# Shaping an antibody Fv against a PAS domain-containing protein

The target was a PAS domain-containing protein from Geovibrionaceae, possibly a single domain of a larger chain. The binder was an antibody Fv, numbered here sequentially along VH and along VL.

Target sequence: METAVQKTREEVVEAFRMMWGTYPAPVMLITYKHEIVAVNELCASYGTPLGVKCSSLGEAGSHSHCVAAEARRSGKPARKVCYVPSMDMVYDGYWIPVEGEYMIHFGNDITEHVDAERYKNLR

Starting design: VH: QVQLQQSAAELARPGASVKMSCKASGYTFTEYKIHWVKQRPGQGLEWIGYIKPSNGDTEYNQNFKDKTTLTADKSSSTAYMQLNSLTSEDSAVYYCARGFKEEILGYWGQGTLVTVSA VL: DIVLTQSPASLAVSLGQRATISCRASESNRALRFGSKNWFQQTPGQPPKLLIYGTSHLQSGVPARFSGSGSGTDFSLNIHPMEEDDTAMYFCQQILLARQTFGGGTKLEIK

Predicted starting complex, target first:
């Protein structure tokens, strides 16, 4: 008989909040269809809506689909550093698959940590 | 059926204080912040601040930091706002509001009218 | 601090035509990508009513003639076709670090 039990959405959300709740950057728990299931405290403070696709959140959302799809297909973390023109920002984004067909998505603003040559090339 | 029921209109003199209430029902009171918003007659909306009922933590718009005090009573599921040292500029409708999908203000009380007159 | 500049302050639109209201957030806030951009309707004597959240998502019970869009620091509300019940004040709003910033409002009425 099969002994493995998939975690419920509630169990995954509880684990996410325990591990990521106070992380000092916006963090989202999303489904493999990119629906936002939970957000950490900082991300909530931006009014990030639950139950919508993360790709629907402003200009930069469309670029995340390719990288998120890579993480989903491989079952392994994916990372991409990209330039966000509307913000004049260099964004270091992560997509981390977790149990139950969920993904942790976050990123850091690293604009002040890239040298001038890299900044020029990312633009 | 989230509901925010606010206390009745207040009539006060300059220099006095008033304390209004916002009674929450239809949800777990300690799970959501209560925000407060001011609207003078015929004018726009001005955010005052919020309180976290779970622990009493507050955040204020700088313009209201010395004017207002936000509190909450978990046992009655009621948030309170006190306005101090009233002037005619404090005459307004005051709303309480709760988040919908986190901090997006989707649930509003009916408002409490405060009238300050000599 | 976020400053929201909402325009126009007043707008008259014929029945059945398109109404467009614009909002621009100050450029000093790099976190604006993450801050939810919302629209509220307010009729006299009533509290504000949420119409649009997260730039383009309709609140439950809001007619499909309302839509929202935006890019960067600019976002807009569209109403098409304009109906008599749409006469109201409209406020744009943005959230940052739980703080709620409102635009100055637009009075929308039938021409």
């Amino acid at each position: 008989m099969e002994t493995a039990v998939q975690k419920t959405r509630e169990e995954v959300v509880e684990a996410f909040r325990m591990m990521w709740g106070t992380y000092p950057a916006p963090v989202m728990l999303i489904t493999y269809k990119h629906e936002i299931v939970a957000v950490n405290e900082l991300c909530a403070s931006y009014g990030t809506p639950l139950g919508v696709k993360c790709s629907s959140l402003g200009e930069a959302g469309s670029h995340s689909h390719c990288v998120a799809a890579e993480a989903r297909r491989s079952g392994k973390p994916a990372r991409k550093v990209c330039y966000v023109p509307s913000m004049d920002m260099v964004y270091d984004g992560y997509w981390i698959p977790v149990e139950g067909e969920y993904m942790i998505h976050f990123g850091n603003d690293i604009t002040e940590h890239v040298d001038a040559e890299r900044y020029k090339n990312l633009r | 059926q989230v509901q925010l029921q606010q206390s009745a209109a207040e009539l006060a003199r300059p220099g006095a204080s008033v304390k209004m209430s916002c009674k929450a029902s239809g949800y777990t009171f300690t799970e959501y912040k209560i925000h407060w918003v001011k609207q003078r007659p015929g004018q726009g909306l001005e955010w005052i601040g919020y309180i976290k009922p779970s622990n009493g933590d507050t955040e204020y718009n700088q313009n209201f930091k010395d004017k207002t005090t936000l509190t909450a009573d978990k046992s009655s599921s009621t948030a309170y706002m006190q306005l101090n040292s009233l002037t005619s500029e404090d005459s307004a409708v005051y709303y309480c509001a709760r988040g919908f999908k986190e901090e997006i203000l989707g649930y509003w009380g009916q408002g409490t009218l405060v009238t300050v007159s000599a | 601090d976020i400053v929201l500049t909402q325009s126009p302050a007043s707008l008259a639109v014929s029945l059945g035509q398109r109404a467009t209201i614009s909002c621009r957030a100050s450029e000093s806030n790099r976190a604006l990508r993450f801050g939810s951009k919302n629209w509220f309707q307010q009729t006299p004597g009533q509290p504000p009513k949420l119409l649009i959240y997260g730039t383009s998502h309709l609140q439950s019970g809001v007619p499909a003639r309302f839509s929202g869009s935006g890019s960067g620091t600019d976002f807009s509300l569209n109403i098409h076709p304009m109906e008599e019940d749409d006469t109201a004040m409209y406020f744009c709003q943005q959230i940052l670090l739980a703080r709620q910033t409102f635009g100055g409002g637009t009075k929308l009425e039938i021409k």

The site centred on target S45 to L50, where a helix runs into a loop. Around it lay P26, V52, S56 and a patch including M87, M89, Y91 and D109. VL made most of the starting contacts, with help from CDR-H3.

All structures and binding outcomes here came from computation, and none was measured in a laboratory. Each trial applied one or two swaps to the template, the best design up to that point.

## Trial 1: VL R30L

The first swap evaluated was VL R30L, and the result was a looser predicted binder than the template. In CDR-L1, the arginine had lain against target M89 and T111, hydrogen-bonded to T111 and formed a salt bridge with D109. No reliable pose emerged for the variant. Leucine offers only nonpolar contact, so the missing charge and hydrogen bond probably mattered.

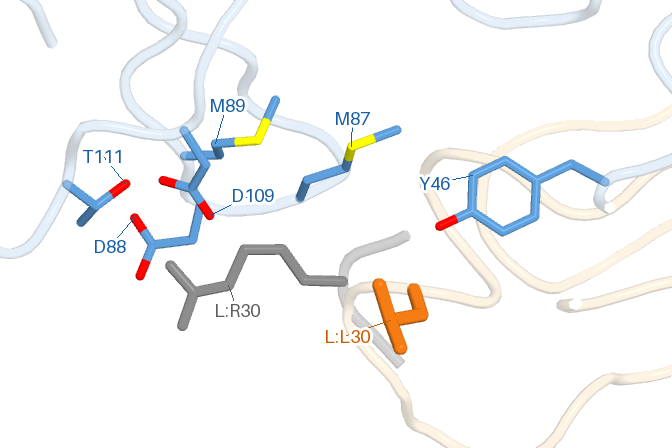
VL R30L near target M89, D109 and T111, with the old side chain gray, the new one orange and target residues blue. In every panel, a dashed line is a polar contact in that particular model; only those that persist from model to model count as bonds in the text.

## Trial 2: VL G54E

Adding VL G54E was expected to make binding far weaker. This CDR-L2 glycine had only grazed target P49 and S56, and the variant could not be placed with confidence. A glycine with little contact may still be useful because it leaves room, which a larger side chain would take away.

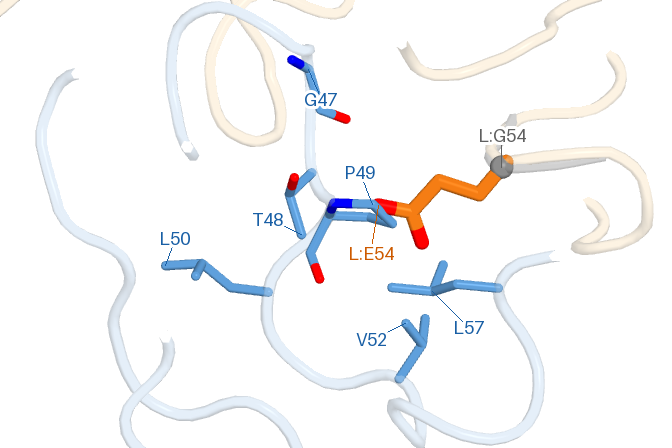
VL G54E laid onto the template's pose, near target P49, L50, V52 and L57.

## Trial 3: VH E103D

The binder with VH E103D fell far short of the template in prediction. The CDR-H3 glutamate had merely brushed target A44, S45 and G47, yet shortening it by one methylene, with its charge intact, left the pose uncertain. The contacts did not explain so large a loss.

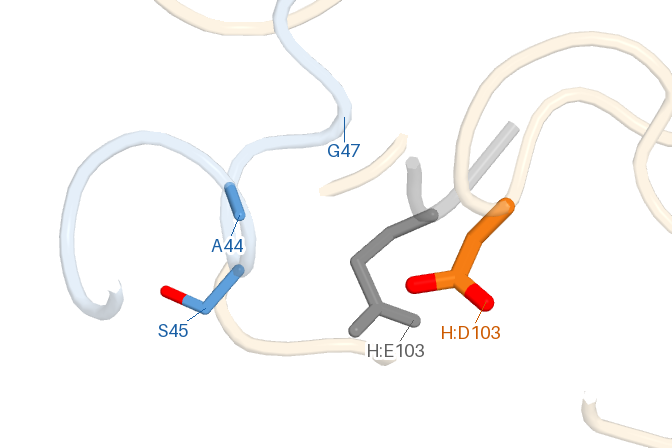
VH E103D beside target A44, S45 and G47.

## Trial 4: VL R33D and F34S

For the VL R33D and F34S variant, computed binding strength was lower than for the template. In CDR-L1, R33 had rested on target M87 and Y91, and F34 on P26 and Y46. No dependable pose replaced that arrangement. Both new side chains were short and polar, plausibly poor cover for this largely nonpolar surface, though their effects could not be separated.

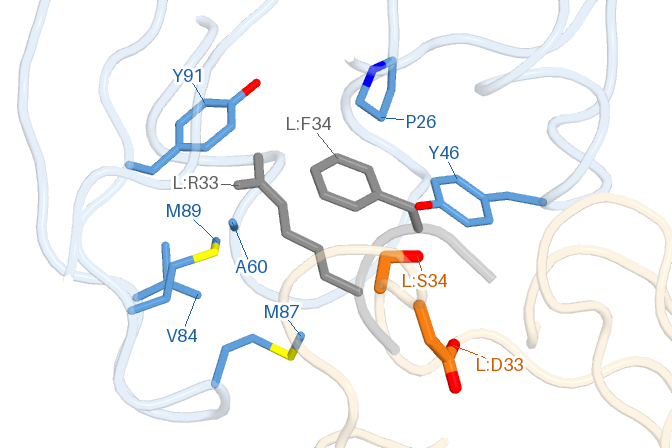
VL R33D and F34S laid onto the template's pose, near target P26, Y46, M87 and Y91.

## Trial 5: VL F34Y and L96F

Next came VL F34Y with L96F, which greatly improved predicted binding. VL Y34 kept the phenylalanine's contacts with target P26 and Y46 and also reached M87. In CDR-L3, F96 lay against target Y46, as the leucine had. Aromatic rings on this tyrosine may have given a fuller fit, but neither swap could be credited alone. Both entered the template.

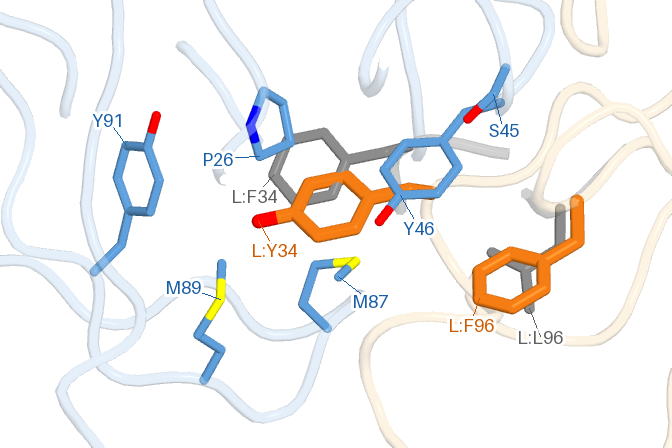
VL F34Y and L96F with target P26, Y46 and M87.

## Trial 6: VL S36G and L97F

When VL S36G and L97F were evaluated together, the modelled binder was far looser than the template. VL S36 had sat against target G47 and hydrogen-bonded to the backbones of Y46 and G47. VL L97 had touched target Y46 and made a main-chain hydrogen bond with S45. The variant had no trustworthy pose. Glycine removed a hydroxyl and added flexibility, while phenylalanine added bulk, and either might have disturbed these bonds.

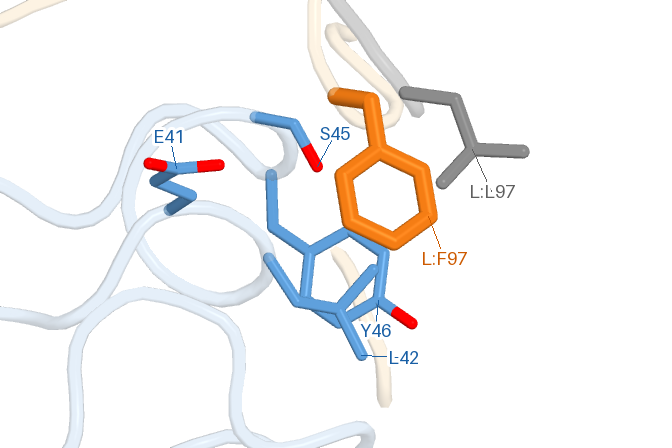
VL L97F laid onto the template's pose, near target L42, S45 and Y46.

## Trial 7: VL H57N

Introducing VL H57N was predicted to tighten binding. Like the histidine, this CDR-L2 asparagine touched target V52 and hydrogen-bonded to S56. The gains appeared elsewhere: VL T55 bonded to the backbone of target L57, VL Y53 reached target V52, and VL R30 packed against target D109. The smaller amide may have let the loop settle closer. The swap was carried forward.

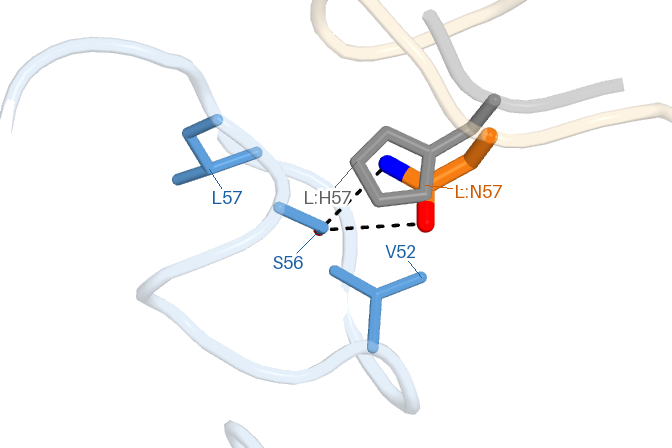
VL H57N beside target V52, S56 and L57.

## Trial 8: VL S36D

The binder with VL S36D badly underperformed the template in the model, and its placement was uncertain. The serine had bonded to the backbone of target Y46 and G47. Aspartate's carboxylate cannot donate a hydrogen bond and is costly to bury. Together with trial 6, this suggested a need for serine's small, neutral hydroxyl.

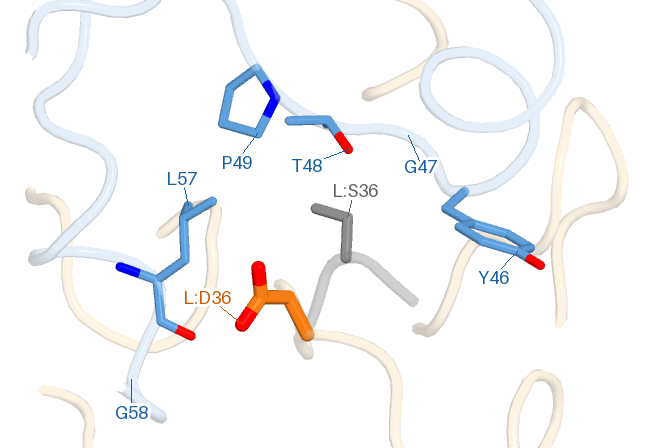
VL S36D laid onto the template's pose, near target Y46, G47 and T48.

## Trial 9: VL N57F and A98S

Predicted binding strength for the VL N57F and A98S variant seemed about level with the template. VL F57 spread over target V52, S56 and L57 but gave up the hydrogen bond to S56, and the contacts gained in trial 7 disappeared. VL S98 kept alanine's main-chain bond with target S45, and VH E103 now met target A44. New packing may have offset lost bonds. Neither swap was retained.

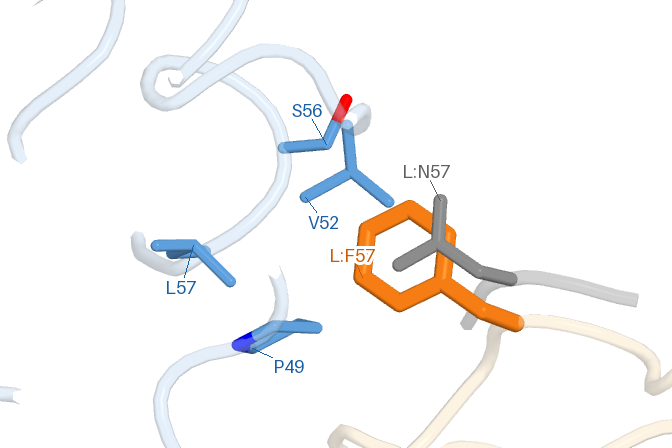
VL N57F beside target P49, V52, S56 and L57.

## Trial 10: VL R33F and L97D

Another pair, VL R33F and L97D, left computed binding much the same. The arginine had touched target M87 and M89. Phenylalanine also reached E59, A60, V84 and Y91, with a main-chain bond to A60. However, VL R30 lost target M87, M89 and T111 while gaining Y46. VL D97 lost contact with target Y46 but kept the main-chain bond to S45. The gains and losses apparently balanced, and the template stood.

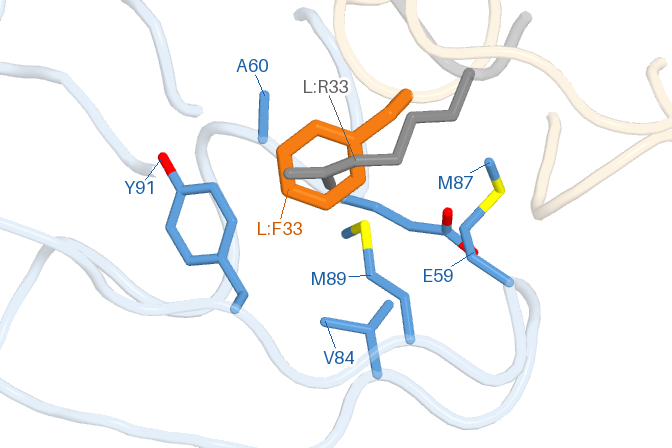
VL R33F among target E59, A60, V84, M87, M89 and Y91.

## Trial 11: VH E102I and VL Y53F

With VH E102I and VL Y53F under evaluation, the binder was predicted to be about as tight as the template. VH I102 touched target L50 as the glutamate had, and the framework residue VL F53 still covered target P49 and V52. Elsewhere, VL R33 gained target S86, and VL S71 lost a hydrogen bond to target E59. Neither the removed charge nor the hydroxyl appeared essential to these nonpolar contacts. The template was unchanged.

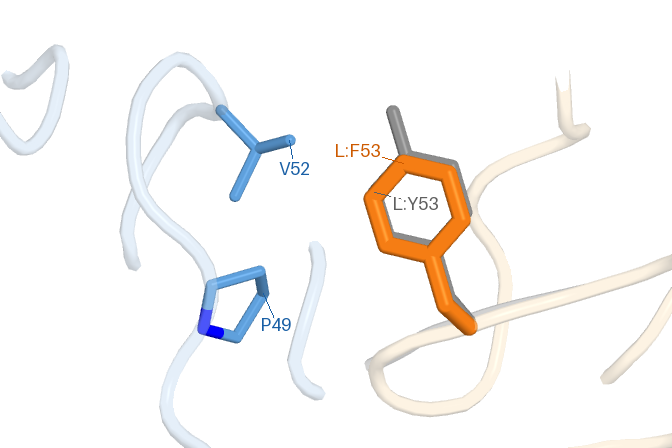
VL Y53F beside target P49 and V52.

## Trial 12: VL Y34K and G54Y

Adding VL Y34K and G54Y was expected to weaken binding sharply, and no convincing pose was found. Lysine replaced the ring that had rested on target P26 and Y46. Tyrosine brought bulk where glycine had skimmed target P49, S56 and L57. Either could have been responsible, although trial 2 had already suggested little room at VL 54.

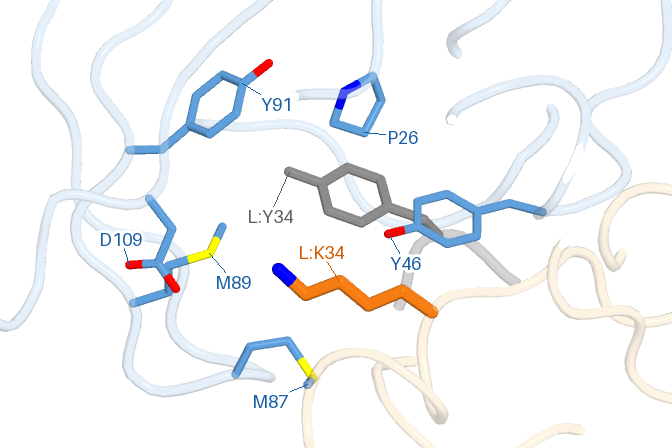
VL Y34K laid onto the template's pose, near target P26, Y46 and M87.

## Trial 13: VL I95Y and L97M

The binder with VL I95Y and L97M trailed the template by a wide predicted margin and adopted a different pose. In CDR-L3, I95 had packed against target Y46 and G47, whereas Y95 hardly reached S86. VL M97 lay on target M28 and L57, without the leucine's contact with Y46 or its bond to S45. The larger tyrosine may not have fitted the original site, but it was never tested alone.

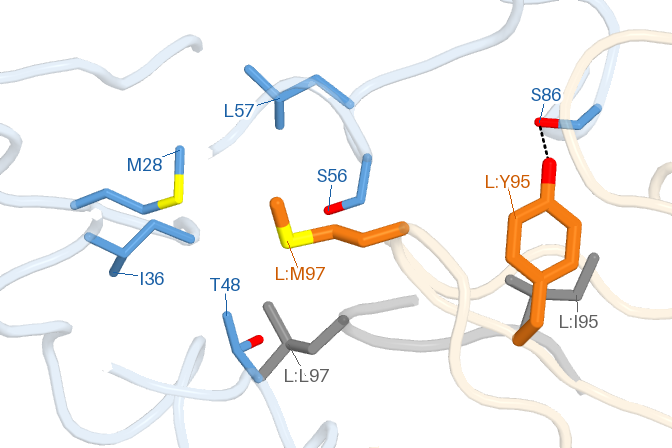
VL I95Y and L97M, with the old binder laid onto the new pose, near target M28, L57 and S86.

## Trial 14: VH K101N and VL A98S

For the VH K101N and VL A98S variant, modelled binding strength was higher than for the template. In CDR-H3, N101 preserved the lysine's contact with target P49 and its hydrogen bond to the L50 backbone. VL S98 preserved the main-chain bond with target S45. These unchanged contacts did not account for the gain, and neither swap was isolated. Both joined the template.

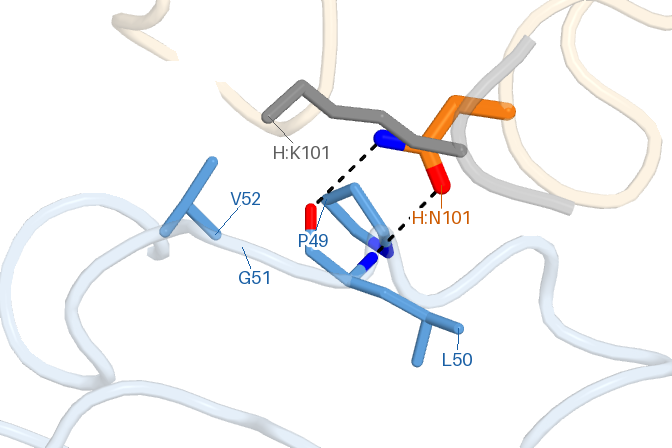
VH K101N beside target P49, L50 and V52.

## Trial 15: VL R30V and Y34T

The pairing of VL R30V and Y34T worsened predicted binding considerably. The arginine had lain along target M87, M89 and T111, with salt bridges to D109 and E112, but valine scarcely touched M87. The tyrosine had covered target P26 and Y46, but threonine only brushed Y46. Both replacements seemed too short to reach their partners, and valine had no charge to offer.

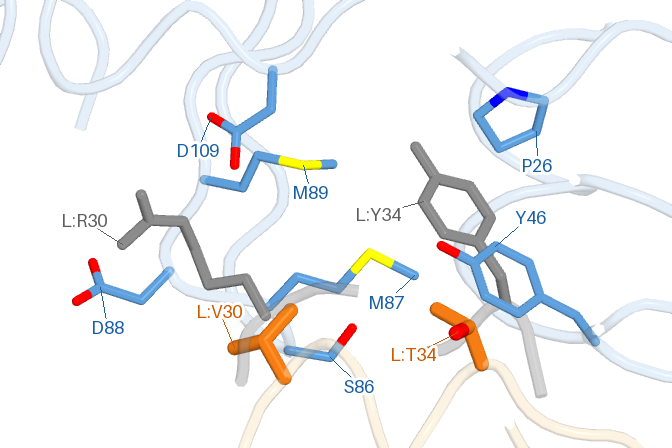
VL R30V and Y34T near target P26, Y46, M87, M89 and D109.

## Trial 16: VL N57F

Evaluated on its own, VL N57F gave a looser predicted binder than the template. The ring contacted target P49, V52, S56 and L57 but lost asparagine's hydrogen bond to S56. VL T55 lost its hold on target L57, and VL S36 its bond to target G47, although VL R30 gained a bond to the target D88 backbone. As in trial 9, broader packing brought no benefit, perhaps because the ring displaced nearby hydrogen bonds.

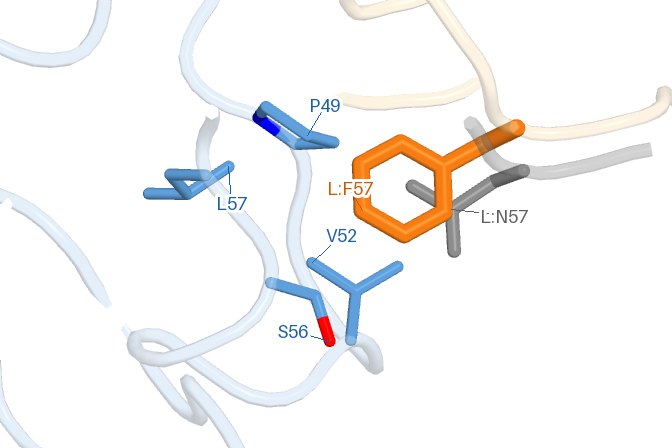
VL N57F with target P49, V52, S56 and L57.

## The resulting design

The best design overall came from trial 14 and carried VH K101N with VL F34Y, H57N, L96F and A98S. It was predicted to bind far better than the starting design, with a confidently modelled interface.

Final design: VH: QVQLQQSAAELARPGASVKMSCKASGYTFTEYKIHWVKQRPGQGLEWIGYIKPSNGDTEYNQNFKDKTTLTADKSSSTAYMQLNSLTSEDSAVYYCARGFNEEILGYWGQGTLVTVSA VL: DIVLTQSPASLAVSLGQRATISCRASESNRALRYGSKNWFQQTPGQPPKLLIYGTSNLQSGVPARFSGSGSGTDFSLNIHPMEEDDTAMYFCQQIFLSRQTFGGGTKLEIK

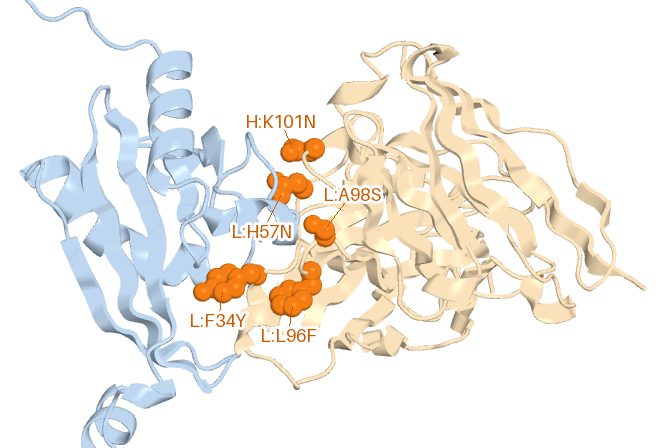
The whole final complex, with the target pale blue, the binder pale orange and side chains that differ from the start as orange spheres.

## What this target wants from a binder

The predictions favored nonpolar cover around target Y46, from aromatic rings at VL 34 and 96 and isoleucine at VL 95. They also favored hydrogen bonds to the target backbone: VL 97 and 98 to S45, serine at VL 36 to Y46 and G47, and VH 101 to L50, where the best design had asparagine.

On one flank, arginine at VL 30 suited the methionines and acidic residues of the target. On the other, asparagine at VL 57 was preferred to histidine or phenylalanine beside target S56. VL 33, VL 53 and VH 102 accepted hydrophobic alternatives in paired swaps, without predicted gain.

The predictions argued against replacing VL R30 or S36, adding a bulky side chain at VL G54, or shortening VH E103. On the evidence of paired swaps only, they also discouraged losing the ring at VL 34 or enlarging VL I95.